# Single-residue edits in a minibinder against a DUF6916 domain-containing protein

Target, DUF6916 domain-containing protein: MDLLTLEHFAGCVDETFAADLDGMRVDFVLVEARALPGARADAPRAPFSLLFRNAAPILFPQQTFPMRHARVGEVGIFLVPIAQERAGFLYQAVFT

Starting minibinder: PSELERGFKEFEKLAEIFEREGDDNAAKAAGIVLYNVEIGDERSLKLAAGILKFKLEQFKDDPEKAEVIKRLLDAIEKELQ

Backbone model:
């Protein structure tokens, strides 16, 4: 099983990851994929951050979202809300 | 120790409580906050502050946890000045 890396996501900026929450489709648009400093020698991958936007007027609480994307495939991504926007919310994932 | 260092240590203890209680969701979110604060650059501190603002609202009915969250948030905002 291969670890997901920044390179898996970097080409998907501005693309939609579809989450399924109890039969409801929730769309998260990837808006940033950024390398993070602080790689540890014993870590299995270089750390990175993803920012996602959802335009719904509903705050989705922090949780692992079961997402699908055409190139990345099926992936569970833990998101934490970081900001409210005029239309929706931003969320962060951190992969270490 | 600085105000930020004290706030970090207090929040670490809160994160340990979440782990001991088996609240994996809360522990993961706390870990993201701590990671951003450890990086400590302007962007990461802004992200940590953003997360903490939502957590402060989440824990508004738990004054002991809310105080820990608020002290770290205040320390970060002071650092960003």
């Amino acid at each position: 099983m291969d670890l997901l890396t920044l390179e898996h996501f970097a080409g998907c900026v501005d693309e939609t990851f579809a989450a399924d929450l109890d039969g409801m489709r929730v769309d998260f648009v990837l808006v940033e994929a950024r390398a993070l400093p602080g790689a540890r020698a014993d870590a299995p991958r270089a750390p990175f951050s993803l920012l996602f936007r959802n335009a719904a007027p509903i705050l989705f609480p922090q949780q692992t979202f079961p997402m699908r994307h055409a190139r990345v495939g099926e992936v569970g991504i833990f998101l934490v809300p970081i900001a409210q926007e005029r239309a929706g919310f931003l969320y962060q994932a951190v992969f270490t | 120790p600085s105000e930020l260092e004290r706030g970090f240590k207090e929040f670490e203890k809160l994160a340990e409580i979440f782990e001991r209680e088996g609240d994996d969701n809360a522990a993961k979110a706390a870990g993201i906050v701590l990671y951003n604060v450890e990086i400590g650059d302007e962007r990461s501190l802004k992200l940590a502050a953003g997360i903490l603002k939502f957590k402060l609202e989440q824990f508004k009915d738990d004054p002991e946890k809310a105080e820990v969250i608020k002290r770290l948030l205040d320390a970060i905002e002071k650092e960003l000045q």

All structures and effects on binding described here were computed, and none was tested experimentally.

## Y35->F

The Y35->F variant was predicted to bind the target better than the starting design. Y35, in binder helix 2, lay against target L36, V94 and T96 and hydrogen-bonded to the backbone of P37. Phenylalanine gave up that bond, kept the packing and also reached target P47, suggesting that this largely nonpolar patch suited a ring without a hydroxyl. Binder Q58 also gained a hydrogen bond to target Q62. This variant became the parent, the best design so far and the basis for further edits.

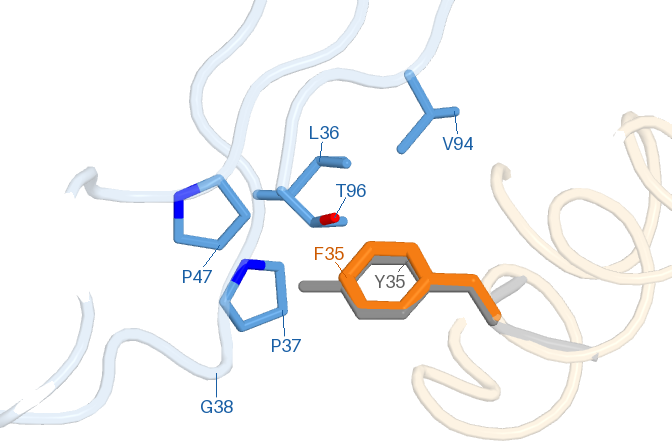
Y35->F near target L36, P37, P47, V94 and T96, with the old side chain in gray, the new one in orange and target residues in blue. These views use one predicted model apiece and draw its polar contacts as dashes; some don't hold up in repeat predictions, and the text doesn't count them.

## A29->I

With A29->I, predicted binding worsened sharply. In the parent, this helix 2 alanine sat against target Q62 and F78. The variant could not be placed reliably on the target, perhaps because a branched side chain did not fit where a methyl group had.

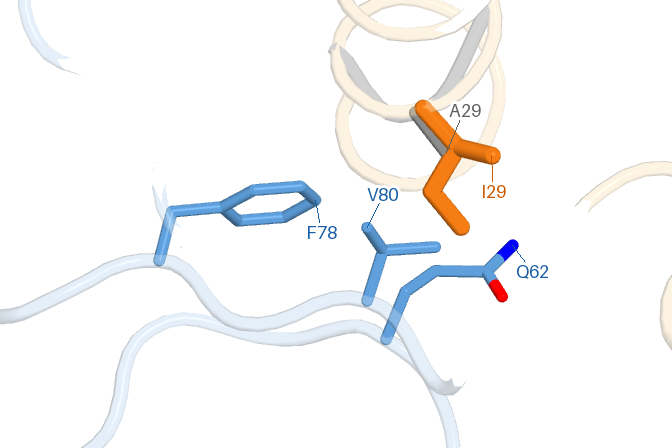
A29->I overlaid on the parent's pose, with target Q62, F78 and V80.

## F35->A

In silico, F35->A left affinity about unchanged. Alanine only grazed target V94, giving up the ring's contacts with L36, P47 and T96, and binder Q58 lost its bond to target Q62. The contacts did not explain this tolerance, but the ring appeared dispensable. The parent retained F35.

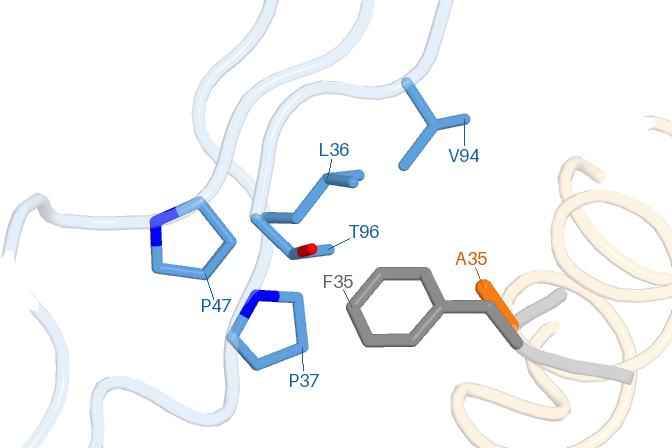
F35->A beside target L36, P47, V94 and T96.

## E64->K

For E64->K, the prediction was no appreciable difference in binding. Neither side chain at this helix 4 position made a lasting contact with the target, which probably explained why reversing the charge mattered so little. The edit was not carried forward.

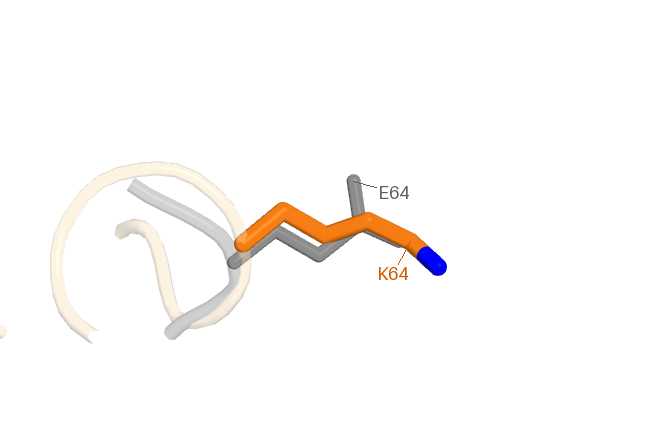
E64->K, with no target residue close enough to be drawn.

## F35->N

With F35->N, affinity was expected to decrease substantially. In place of the ring's broad packing, asparagine merely brushed target L36. Binder N25 also lost contact with target Q63, and binder A29 and Q58 with target Q62. Because alanine had been tolerated, the likely problem was a polar amide on a nonpolar patch, more than the missing bulk.

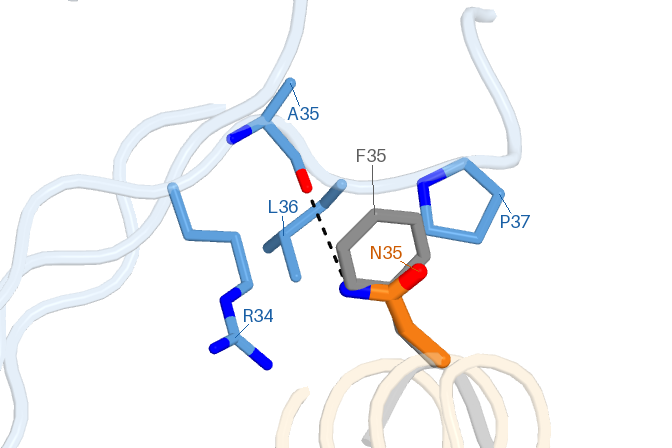
F35->N near target R34, A35, L36 and P37, with the parent binder overlaid on the new pose.

## K28->Q

The binder with K28->Q fell far short of the parent in predicted binding. K28, in helix 2, had rested against target F78, whereas the variant yielded no dependable binding arrangement. Lysine's long aliphatic stem or its positive charge may have suited the aromatic ring better than glutamine's shorter, neutral side chain.

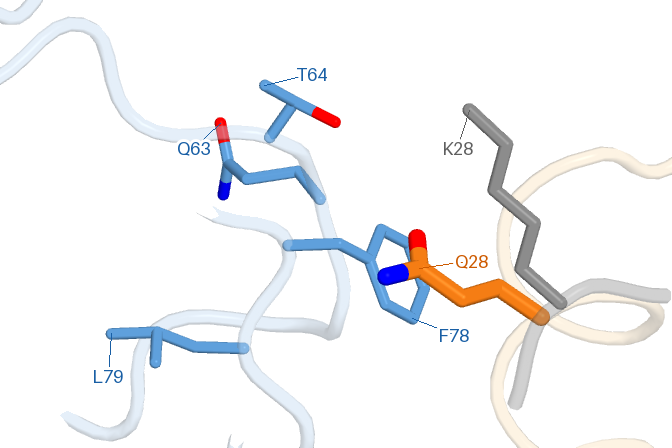
K28->Q overlaid on the parent's pose, with target Q63, T64 and F78.

## I39->F

The I39->F variant was predicted to bind much worse. Both side chains contacted target L36 and P37 from helix 2, so the local contacts did not explain the drop. Farther away, binder N25 and K55 gained hydrogen bonds to target Q62, while binder A29 and Q58 lost contact with it and N25 left target Q63. The larger ring may have shifted how the binder sat.

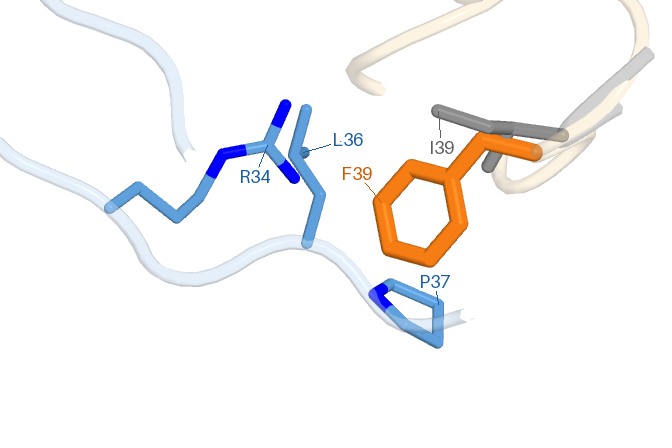
I39->F beside target R34, L36 and P37.

## I32->V

Predicted binding held with I32->V. In helix 2, I32 touched target F78, V80 and V94. The shorter valine kept F78 and V80 but no longer reached V94, while binder A29 gained contact with target V80. A slightly smaller branched, nonpolar residue thus seemed adequate, although the parent kept I32.

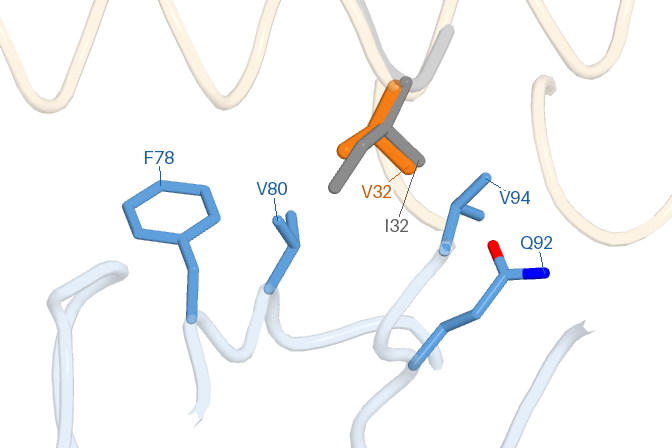
I32->V among target F78, V80 and V94.

## N25->T

In silico, N25->T lowered affinity greatly. N25, in helix 2, hydrogen-bonded to the backbone of target Q62 and lay against Q62, Q63 and F78. Threonine bonded to Q62 through its own backbone and kept F78, but lost the other packing. Binder K55 replaced Q58 as a hydrogen-bond partner of target Q62. Asparagine's reach and amide group probably fitted this polar site better.

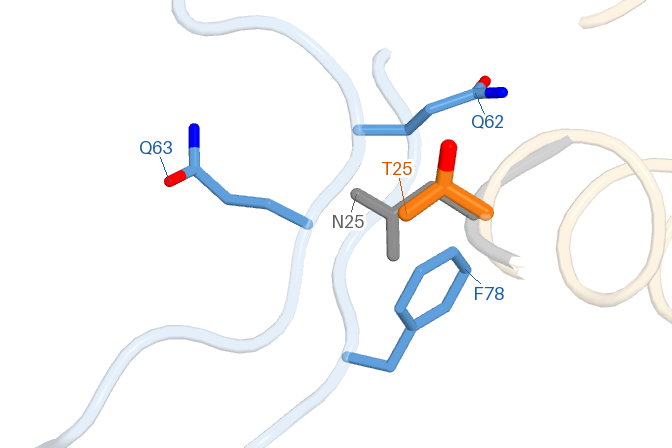
N25->T beside target Q62, Q63 and F78.

## R43->Q

For R43->Q, the prediction was much weaker binding. R43, in helix 3, formed a salt bridge with target E32 despite lying near the like-charged R34. Glutamine leaned against R34 but could not form the bridge. Binder I32 also lost target V80, and binder Q58 its bond to target Q62. The attraction to E32 apparently outweighed any repulsion from R34.

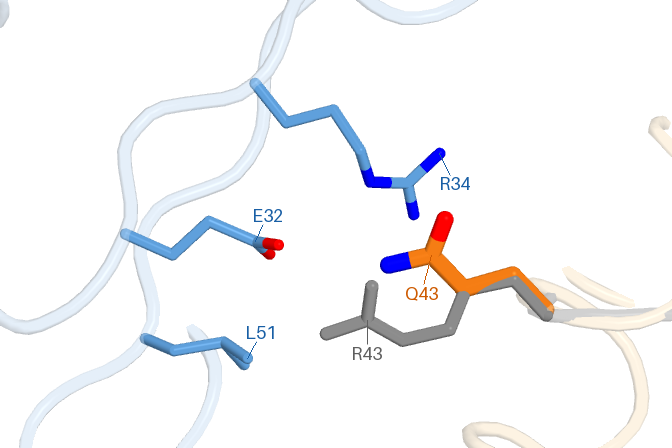
R43->Q near target E32, R34 and L51.

## F35->E

With F35->E, affinity was expected to fall steeply. The model found no convincing placement for this variant, which put a carboxylate where the ring had met target L36, P47, V94 and T96. Together with the alanine and asparagine results, this suggested that the patch accepted a small side chain far more readily than a strongly polar one, which is costly to strip of water.

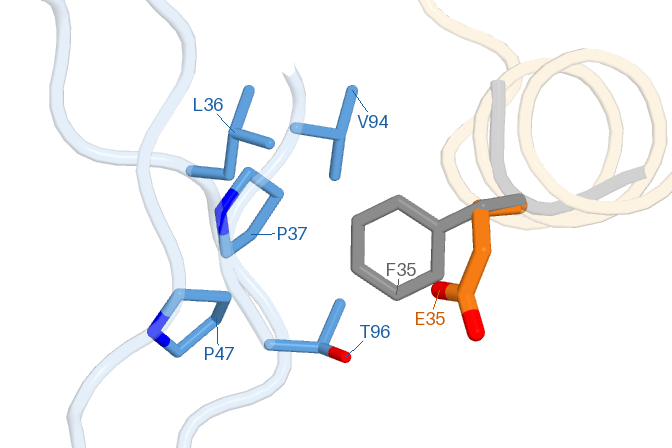
F35->E overlaid on the parent's pose, with target L36, P47, V94 and T96.

## N36->H

The binder with N36->H underperformed the parent in predicted binding. Like asparagine, histidine hydrogen-bonded to target Q92 from helix 2. However, binder I32 lost target V80, binder I39 lost target L36 and binder Q58 lost its bond to target Q62, although binder R43 gained contact with target R34. The bulkier ring may have preserved its own bond at the expense of neighboring packing.

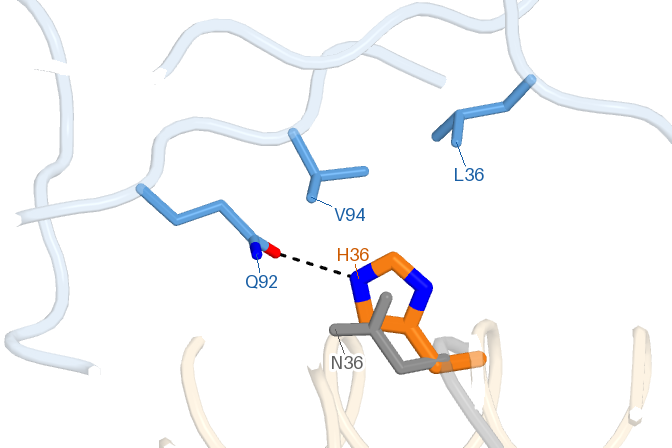
N36->H near target L36, Q92 and V94.

## I51->R

The I51->R variant was predicted to bind far more weakly. I51, in helix 3, had nestled against target V80 and I82, and with arginine no reliable complex emerged. A long, charged side chain was probably a poor match for these nonpolar strand residues.

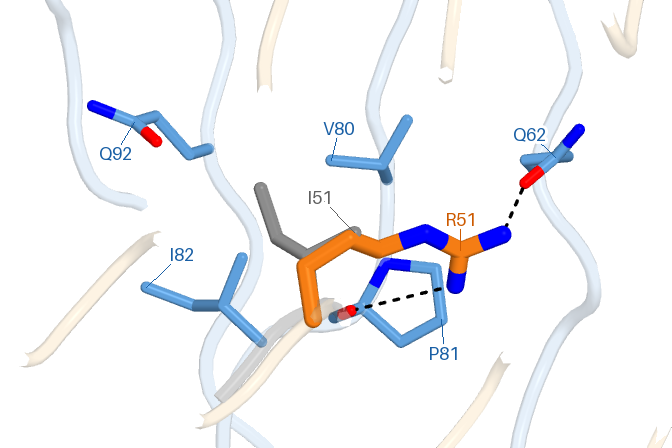
I51->R overlaid on the parent's pose, with target V80, P81 and I82.

## F54->Y

With F54->Y, predicted binding deteriorated greatly. F54, in helix 3, occupied a pocket formed by target L59, P81, I82, A83 and F89. Tyrosine gained a hydrogen bond to the backbone of target Q84 but lost F89. Binder N25 gained hydrogen bonding to target Q62, yet binder N25, A29 and I32 lost packing against target Q63, Q62 and V80, respectively. The added hydroxyl may have kept the ring from seating fully, displacing helix 2 as well.

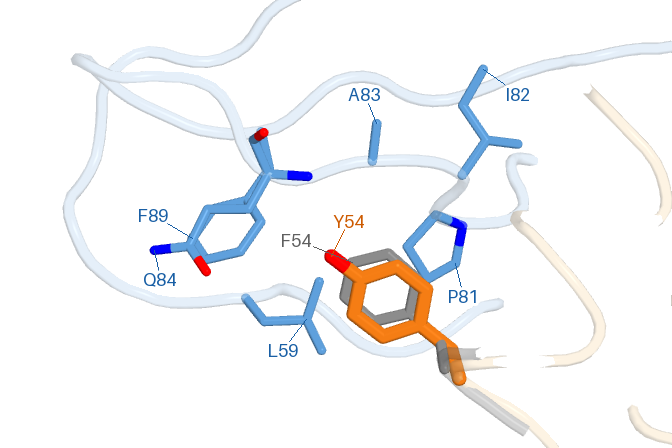
F54->Y among target L59, P81, I82, A83, Q84 and F89.

## F54->W

In silico, F54->W reduced affinity severely. Whereas phenylalanine had fitted between target L59, P81, I82, A83 and F89, the tryptophan variant's position on the target remained uncertain. Taken with the tyrosine result, this suggested a pocket with little room beyond a phenyl ring.

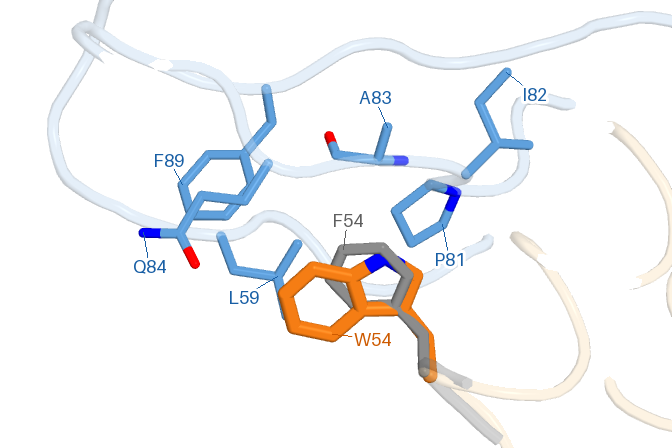
F54->W overlaid on the parent's pose, with target L59, P81, I82, A83 and F89.

## L47->D

For L47->D, the prediction was stronger binding. L47, in helix 3, had made only glancing contact with target R34, I82 and Q92. Aspartate formed a salt bridge with R34, hydrogen-bonded to Q92 and fitted against I82 and Q92. Binder R43 also gained contact with target R34, while binder Q58 lost its bond to target Q62. The carboxylate probably helped by supplying partners for polar groups that leucine could not satisfy. This variant, carrying Y35->F/L47->D, became the parent.

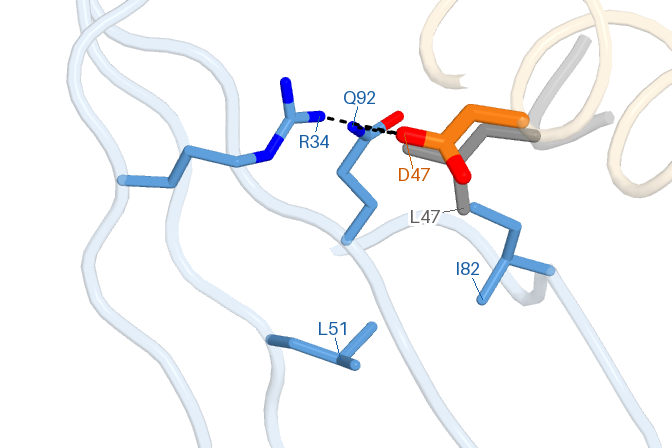
L47->D near target R34, L51, I82 and Q92.

## R43->N

With R43->N, affinity was expected to drop far below that of the new parent. Asparagine lost the salt bridge to target E32 and only skimmed R34, and binder D47 lost contact with target I82. As with glutamine, a shorter neutral amide seemed unable to replace arginine's reach and charge, even with D47 present.

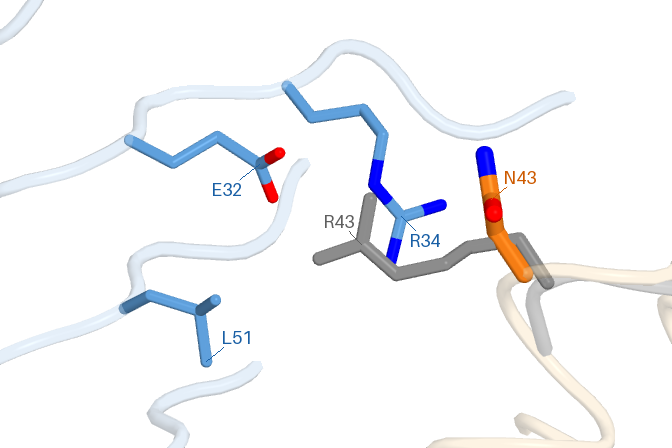
R43->N near target E32, R34 and L51.

## Final design

The best design overall carried Y35->F/L47->D. It was predicted to bind far better than the starting design, and its interface was modeled with confidence.

Final minibinder: PSELERGFKEFEKLAEIFEREGDDNAAKAAGIVLFNVEIGDERSLKDAAGILKFKLEQFKDDPEKAEVIKRLLDAIEKELQ

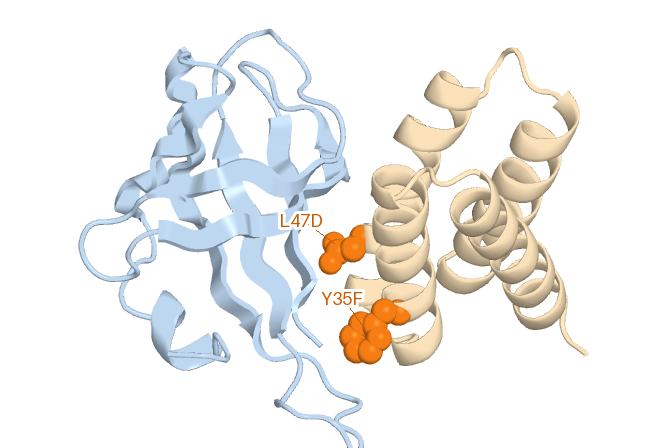
The final complex, with the target in pale blue, the binder in pale orange and the side chains that differ from the start as orange spheres.

## What the predictions favored against this target

The predictions favored closely fitted nonpolar packing from binder helices 2 and 3. Binder position 54 called for phenylalanine in the pocket bounded by target L59 and F89, and position 51 for isoleucine against target V80 and I82. Along target F78, the preferred binder residues were lysine at 28, a small alanine at 29 and isoleucine or valine at 32. Near target L36, isoleucine suited binder position 39, and either phenylalanine or alanine served at 35.

The favored polar residues had specific partners: binder R43 with target E32, binder D47 with target R34 and Q92, binder N36 with target Q92, and binder N25 with the backbone of target Q62.

The predictions argued against added bulk at binder positions 29, 36, 39 and 54, strongly polar or charged side chains at 35 and 51, neutral amides at 28 and 43, and threonine at 25. A new hydrogen bond did not by itself improve predicted binding when the surrounding packing was lost.